# Nanobody design against a Methanoplanus limicola DNA polymerase beta domain protein

The target was the DNA polymerase beta domain protein region from Methanoplanus limicola.

Target sequence: MLNTAKKFSELIRLKFRDKIKDIIVFGSVARHEETEMSDIDILVITKISDFRLKHSIISEAFDMSIESGHYISVKVLDETEYQKKKYLSFFRNISADGIAV

Starting nanobody, numbered sequentially rather than by an antibody scheme: EVQLVESGGGLVQAGGSLRLFCAASGFTVKDYDLAWLRQAPGKRREWVALIQSGGATYYADSVKDRFTISRDNAKNTVSLQMNSLKPEDTAIYFCARLGTGRLWLWGQGTQVTVSS

Predicted starting complex, target first:
Amino acid sequence: MLNTAKKFSELIRLKFRDKIKDIIVFGSVARHEETEMSDIDILVITKISDFRLKHSIISEAFDMSIESGHYISVKVLDETEYQKKKYLSFFRNISADGIAV
Amino acid sequence: EVQLVESGGGLVQAGGSLRLFCAASGFTVKDYDLAWLRQAPGKRREWVALIQSGGATYYADSVKDRFTISRDNAKNTVSLQMNSLKPEDTAIYFCARLGTGRLWLWGQGTQVTVSS
């Protein structure tokens, strides 16, 4: 599952280039606790606030989910949204346990 | 038993509106990401709208600003409000639960036909 997340990151960075700040795997895959029933949880932080970019990233995740057989559950935040939310426990756990890809 | 049952489809004139419903049983809709997909004759199934368990919504470019996905946790349903319908929206519409266990669960679909 981590290999699938790395393939997703490669695709997103190739397609959207410098619009992407960070891509972080979190949840059970990041903790190496995943089962065959686990989703692949990914946080994408974009450099710009652009709803078309967010939708394009979600669309790519959906297409790859169909191809891989694992649901790639993506949350997309621009940098401003991330800075507002980073102190919430959910995002602090991602900072602690997440794997940059 | 986990089931999704779509309803609300029908024949509508271009420019009209229609609301689809997806009734879920065997699971709680608020705990999952759910999507509407559609398939037109001779075309691949495509996603239309997504509602994440946390409430965030996303739409395909072709339906943005015309379609609205929502859920009713009390009735355990997801719905799709479709406004300003076009003939190219003609398709069978499917509700899907995303993730965990069985990766893609969909019902039988509901036919939407938009006449010009």
């Amino acid at each position: 599952m981590l290999n699938t997340a790395k393939k997703f990151s490669e695709l997103i960075r190739l397609k959207f280039r410098d619009k992407i700040k960070d891509i972080i795997v979190f949840g059970s895959v990041a903790r190496h606790e995943e089962t065959e029933m686990s989703d692949i949880d990914i946080l994408v932080i974009t450099k710009i606030s652009d709803f078309r970019l967010k939708h394009s990233i979600i669309s790519e995740a959906f297409d790859m989910s169909i191809e891989s057989g694992h649901y790639i559950s993506v949350k997309v935040l621009d940098e401003t949204e991330y800075q507002k939310k980073k102190y919430l426990s959910f995002f602090r756990n991602i900072s602690a346990d997440g794997i940059a890809v | 038993e986990v089931q999704l049952v779509e309803s609300g489809g029908g024949l509508v004139q271009a420019g009209g509106s229609l609301r689809l419903f997806c009734a879920a049983s065997g699971f709680t809709v608020k705990d999952y990401d759910l999507a509407w997909l559609r398939q037109a004759p001779g075309k691949r199934r495509e996603w239309v709208a997504l509602i994440q368990s946390g409430g965030a919504t996303y739409y395909a470019d072709s339906v943005k600003d015309r379609f609205t996905i929502s859920r009713d946790n009390a009735k355990n349903t997801v719905s799709l409000q479709m406004n300003s319908l076009k003939p190219e929206d003609t398709a069978i519409y499917f509700c899907a639960r995303l993730g965990t266990g069985r990766l893609w669960l969909w019902g039988q679909g509901t036919q939407v036909t938009v006449s010009s």

All structures and binding effects here were computed, and none were measured.

## CDR3 and the target surface around F62 and Y71

Trial 1 changed A to T at position 56, T to L at position 100 and R to G at position 102, and the predicted verdict was improved binding. L100 kept the backbone hydrogen bond to target D39 and added a nonpolar contact with target M37. R102 had found no lasting partner, whereas G102 bonded backbone to backbone with target G69, and neighbouring G101 did likewise with target Y71. T56 made no stable contact. Glycine may have let the loop lie closer, though no change was isolated. This variant became the incumbent, the best design so far.

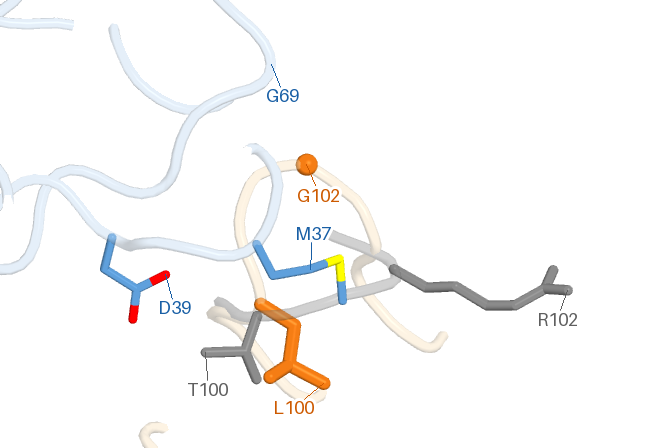
T to L at position 100 and R to G at position 102 near target M37, D39 and G69, with old side chains gray, new ones orange and target residues blue. The close-ups each come from a single predicted structure, whose polar contacts are dashed; the text goes by what most predictions agree on, which may be fewer bonds.

In trial 2, with W to F at position 104, predicted recognition of the target was better. The smaller ring still rested against target F62 and Y71 but left S65. Binder Q52 gained a hydrogen bond to target K75, while binder G101 lost its bond to target Y71. The benefit may have come from the interface settling differently, and F104 was kept.

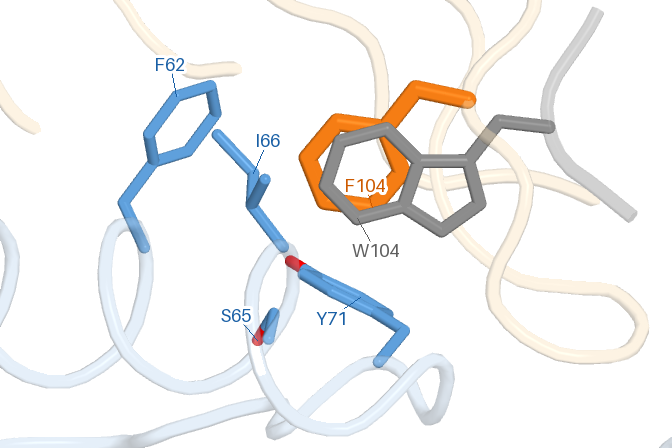
W to F at position 104, with target F62, S65, I66 and Y71.

Trial 3 introduced G to Q at position 99, G to D at position 102 and L to G at position 103, and the target was expected to be held far more weakly. The complex could not be modelled reliably, so the new contacts were unknown. Replacing two glycines, including the one bonded to target G69, may have disturbed the loop's shape.

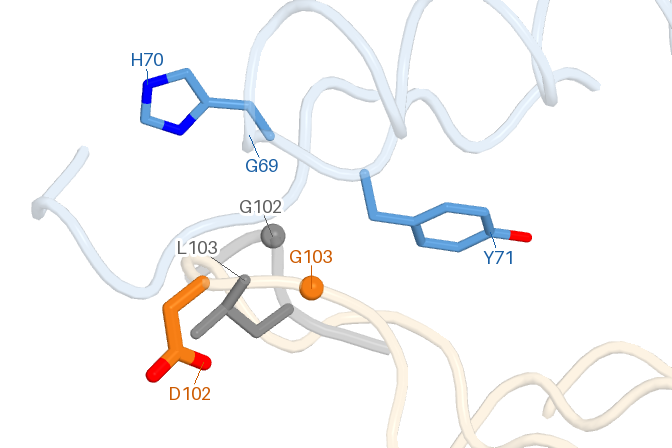
G to D at position 102 and L to G at position 103, overlaid on the earlier pose near target G69, H70 and Y71.

## CDR2, CDR3 and the target's helix and strand

Trial 4 combined Y to V at position 58, L to M at position 98 and G to V at position 101, which by prediction made the binder much worse at holding the target. Binder Y58 had lain against target I58 while hydrogen bonding to the backbone of target V76. Valine touched target H55, I58 and S59 but could not supply that bond. M98 reached target F62 as well as Y71, and V101 only grazed M37. The binder also moved, costing its D33 a bond to target S73.

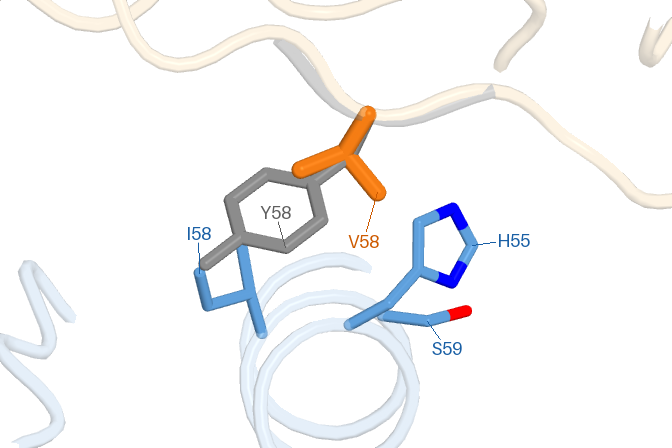
Y to V at position 58, with the old binder overlaid on the new pose near target H55, I58 and S59.

Trial 5, G to M at position 101, was computed to reduce affinity sharply. Glycine had only brushed target E36, M37 and G69, and methionine made a real contact with M37. Binder Q52, however, lost its bond to target K75. The contacts did not fully explain so large a drop.

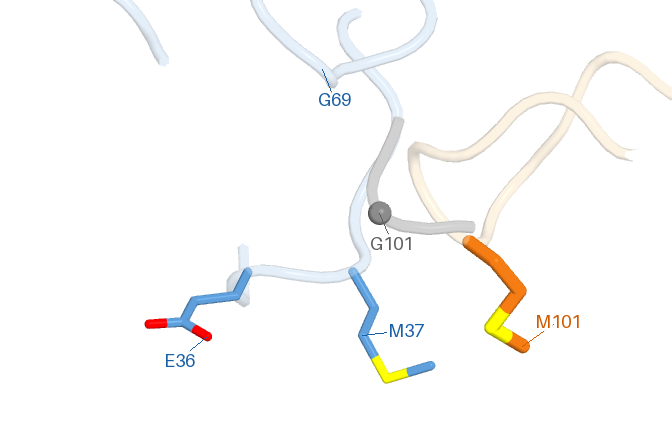
G to M at position 101, with target E36, M37 and G69.

Modelling trial 6, with D to N at position 33, L to F at position 98 and F to I at position 104, suggested far poorer binding. All three original residues had touched target Y71, with binder D33 hydrogen bonding to it and to target S73. Remodelling that whole pocket may have been too much, but no dependable structure emerged to check.

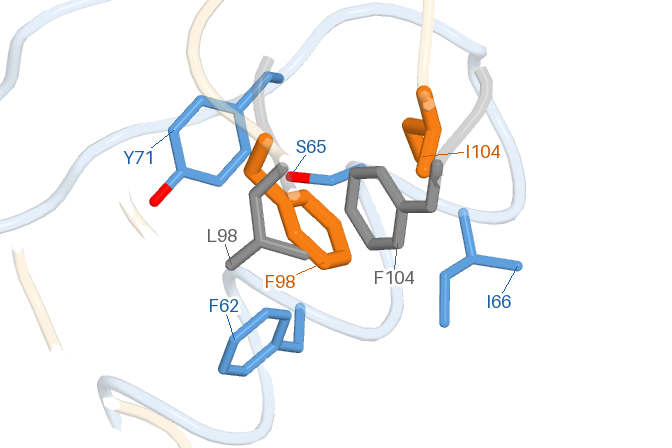
F to I at position 104 and L to F at position 98, with target F62, S65, I66 and Y71.

For trial 7, L to F at position 50 and Y to I at position 58, the predicted verdict was severe impairment. Both new side chains met target I58, and the isoleucine also reached target F51 and H55. Yet the bond to target V76 disappeared, the binder repositioned, and its D33 again let go of target S73. Extra hydrophobic contact apparently did not replace those polar anchors.

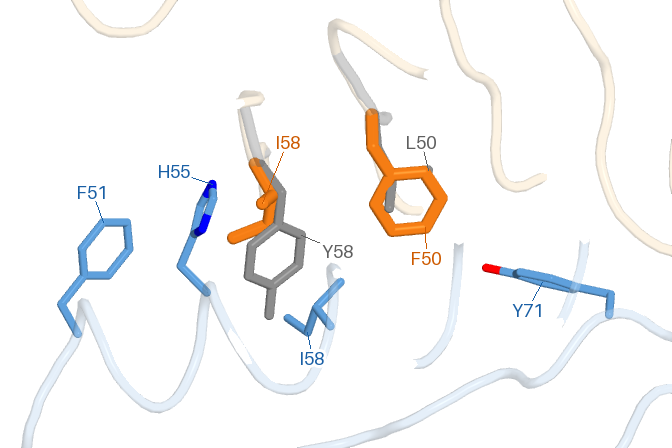
Y to I at position 58 and L to F at position 50, with the old binder overlaid on the new pose near target F51, H55, I58 and Y71.

In trial 8, with Y to F at position 58 and L to I at position 98, predicted recognition was much poorer. No trustworthy placement was found. Phenylalanine lacks the hydroxyl that presumably bonded to target V76, but the differently branched isoleucine could also have upset the contact with target Y71.

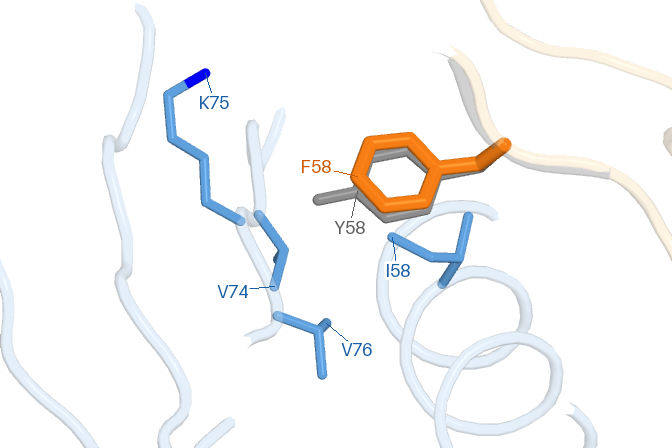
Y to F at position 58, overlaid on the earlier pose near target I58, V74, K75 and V76.

With trial 9, S to T at position 53 and G to D at position 54, the target was expected to be held far more tightly. Neither position had been in lasting contact, and T53 still was not, but binder D54 formed a salt bridge with target K75. Framework residues A60 and D61 also gained contacts with target H55. Pairing an acid with the lysine was the likeliest explanation, although it was not tested alone. Both changes entered the incumbent.

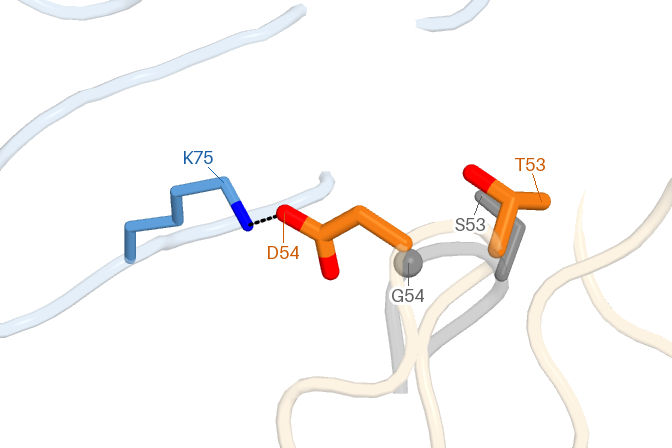
G to D at position 54 and S to T at position 53, with target K75.

## The CDR3 backbone and target G69 to Y71

Trial 10 made L to W at position 98 and G to R at position 99, leaving the binder much worse at holding the target in the prediction. Leucine had by then spanned target F62 and Y71, whereas tryptophan touched only Y71. R99 found no partner, although the glycine had sat near acidic target D39. The larger side chains probably fitted this spot poorly.

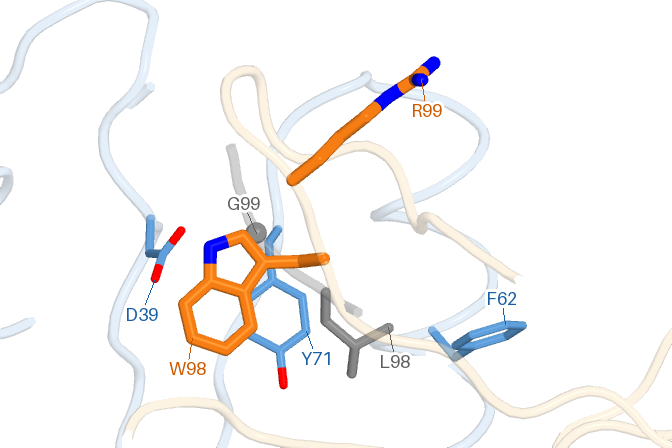
L to W at position 98 and G to R at position 99, with target D39, F62 and Y71.

Trial 11 brought L to I at position 50, L to K at position 103 and F to P at position 104, together computed to enhance affinity. I50 only skimmed target I58, and K103, like the leucine, stayed out of contact. P104 kept target F62 but gave up Y71, while binder G101 and G102 regained their backbone bonds to target Y71 and G69. Proline restricts the backbone and may have helped seat the loop. All three changes were carried forward.

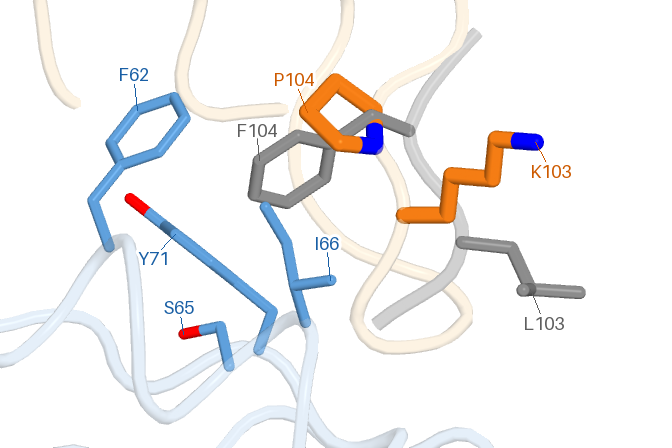
F to P at position 104 and L to K at position 103, with target F62, S65, I66 and Y71.

Modelling trial 12, G to F at position 101, suggested essentially unchanged binding. The ring lightly brushed several target residues, including E36, M37 and H70. Binder positions 101 and 102 lost their backbone bonds, while binder P104 gained target I66. Bulk was thus tolerable here, and the contacts did not reveal why methionine had fared differently in an earlier design. The incumbent stayed.

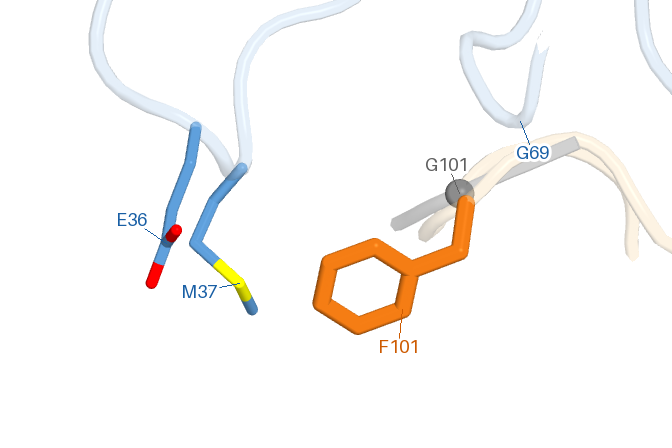
G to F at position 101, with target E36, M37 and G69.

For trial 13, Q to M at position 52, L to S at position 100 and G to R at position 102, the predicted verdict was major impairment. Methionine lay against target K75 but lost glutamine's hydrogen bonds to it and to V74. S100 traded the contact with target M37 for a backbone bond to D39. R102 made only glancing contacts, and the backbone bonds to target G69 and Y71 both vanished.

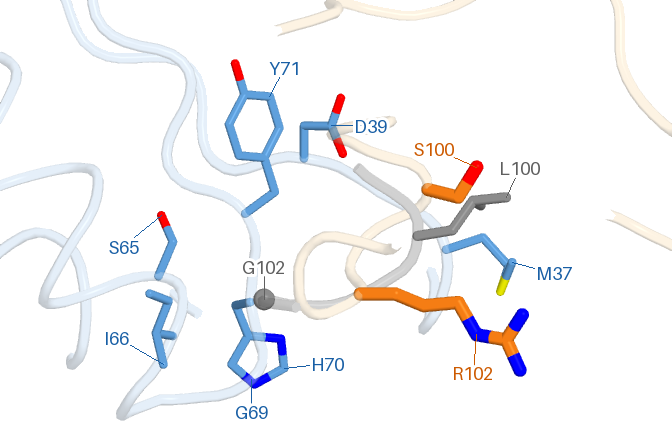
G to R at position 102 and L to S at position 100, with target M37, D39, S65, I66, G69, H70 and Y71.

In trial 14, with Y to L at position 58, Y to I at position 59 and G to R at position 101, predicted recognition was far poorer. Leucine kept target I58 but lost target K54 and the bond to V76, and binder I59 had no stable partner. R101 exchanged the backbone bond to target Y71 for a salt bridge with target E36, which was evidently not enough to offset the losses.

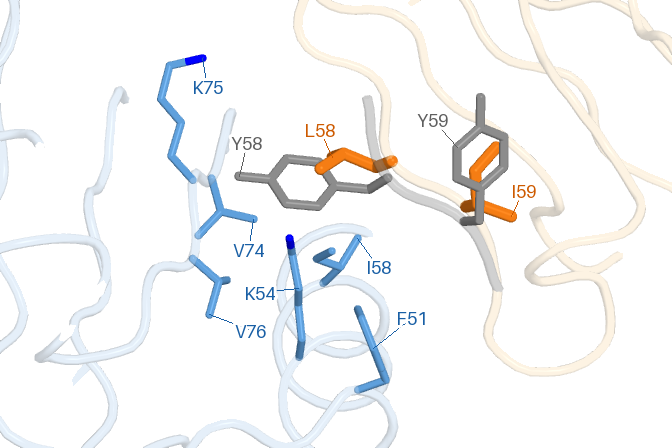
Y to L at position 58 and Y to I at position 59, with target F51, K54, I58, V74, K75 and V76.

## The three loops around target Y71 to K75

With trial 15, D to N at position 33, D to E at position 54 and L to G at position 100, the target was expected to be held much more weakly. E54 preserved the salt bridge to target K75. N33 still bonded to target S73 but no longer to Y71, and G100 gave up target M37 for a backbone bond to D39. Binder G101 also lost its bond to target Y71, suggesting trouble around that tyrosine.

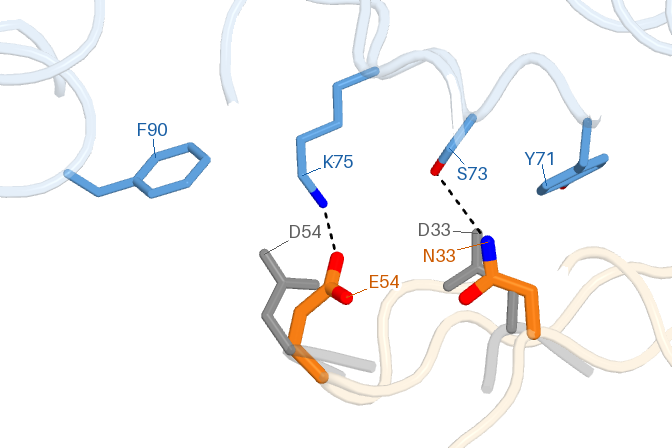
D to N at position 33 and D to E at position 54, with target Y71, S73, K75 and F90.

According to the prediction, trial 16, D to T at position 33 and G to M at position 102, made the binder far worse at holding the target. Threonine touched target Y71 but made neither of aspartate's hydrogen bonds. M102 reached target M37, while the loop's backbone bonds to target G69 and Y71 were lost. Again, nonpolar contact seemed a poor exchange for hydrogen bonds.

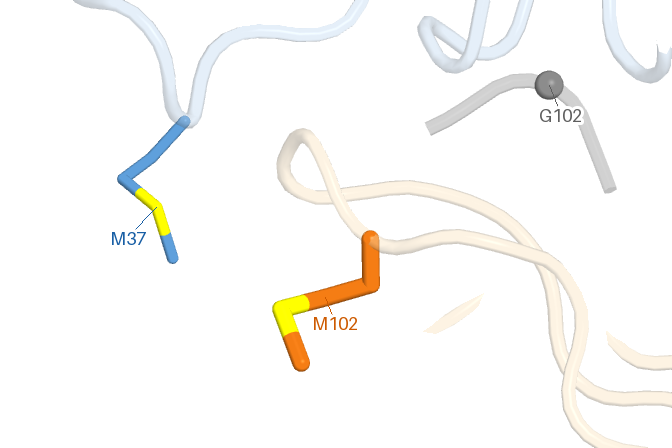
G to M at position 102, with the old binder overlaid on the new pose near target M37.

Trial 17 combined Y to W at position 59, G to P at position 99 and L to I at position 100, and was computed to reduce affinity greatly. W59 settled against target F51 and P99 against target Y71, but I100 lost target M37 and binder G101 lost its backbone bond. Binder D33 also ended up near target D39, a likely repulsion, while binder R44 gained a salt bridge with target D63.

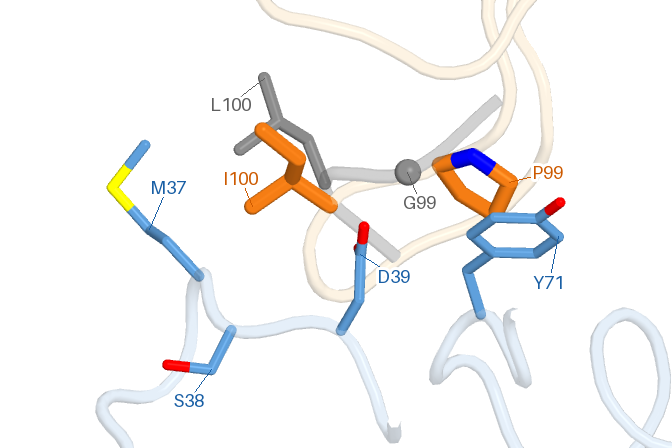
L to I at position 100 and G to P at position 99, with target M37, S38, D39 and Y71.

Modelling trial 18, Q to R at position 52 and P to F at position 104, suggested much poorer binding. Arginine kept the bond to the backbone of target V74 but not to K75, and F104 moved off target F62 toward S65, I66 and Y71. The binder shifted, and its D54 lost the salt bridge. A positive charge beside target K75 was a plausible cause.

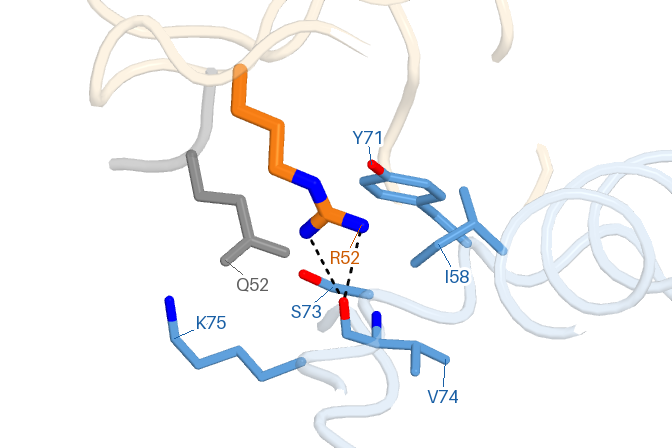
Q to R at position 52, with target I58, Y71, S73, V74 and K75.

For trial 19, Q to Y at position 52, the predicted verdict was severe impairment. Tyrosine lay against target S73 and V74 and kept the bond to the V74 backbone. The bond to target K75 went, as did binder G101's bond to target Y71. This single change suggested that glutamine's amide, able to donate and accept at once, suited the site better than a ring.

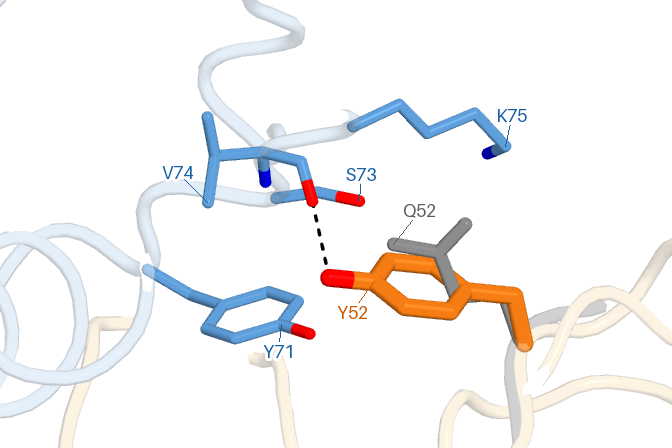
Q to Y at position 52, with target Y71, S73, V74 and K75.

## What the target wants from a binder

The best design came from trial 11, with the changes from trials 1, 2 and 9 still in place except at position 104, where proline had replaced phenylalanine. Its interface was modelled confidently, and it was predicted to bind far better than the starting nanobody.

Final sequence: EVQLVESGGGLVQAGGSLRLFCAASGFTVKDYDLAWLRQAPGKRREWVAIIQTDGTTYYADSVKDRFTISRDNAKNTVSLQMNSLKPEDTAIYFCARLGLGGKPLWGQGTQVTVSS

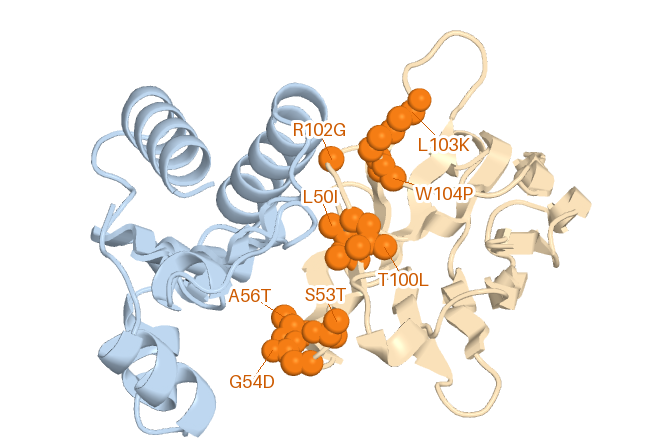
The final complex, with the target pale blue, the binder pale orange and side chains that differ from the start as orange spheres.

Along the target's strand, the predictions favored precise polar partners. Binder D33 bonded to target Y71 and S73, and binder Q52 to target V74 and K75. Binder D54 paired with that same lysine, which binder T56 also reached in the final model. Position 58 appeared to need tyrosine, which both covered target I58 and bonded to V76, although its replacements always came with other changes.

Against the helix, the models favored nonpolar cover of target F62 by binder L37, L98 and P104. Binder W47 lay on target H55 and I58, and binder D61 formed a salt bridge with target R52, though neither was varied. In CDR3, they favored L100 against target M37 and glycines at 99, 101 and 102, with the latter two bonding through their backbones. Position 101 also tolerated phenylalanine.

The predictions argued against trading these hydrogen bonds for hydrophobic bulk, placing a positive charge beside target K75, or enlarging binder positions 99 and 102.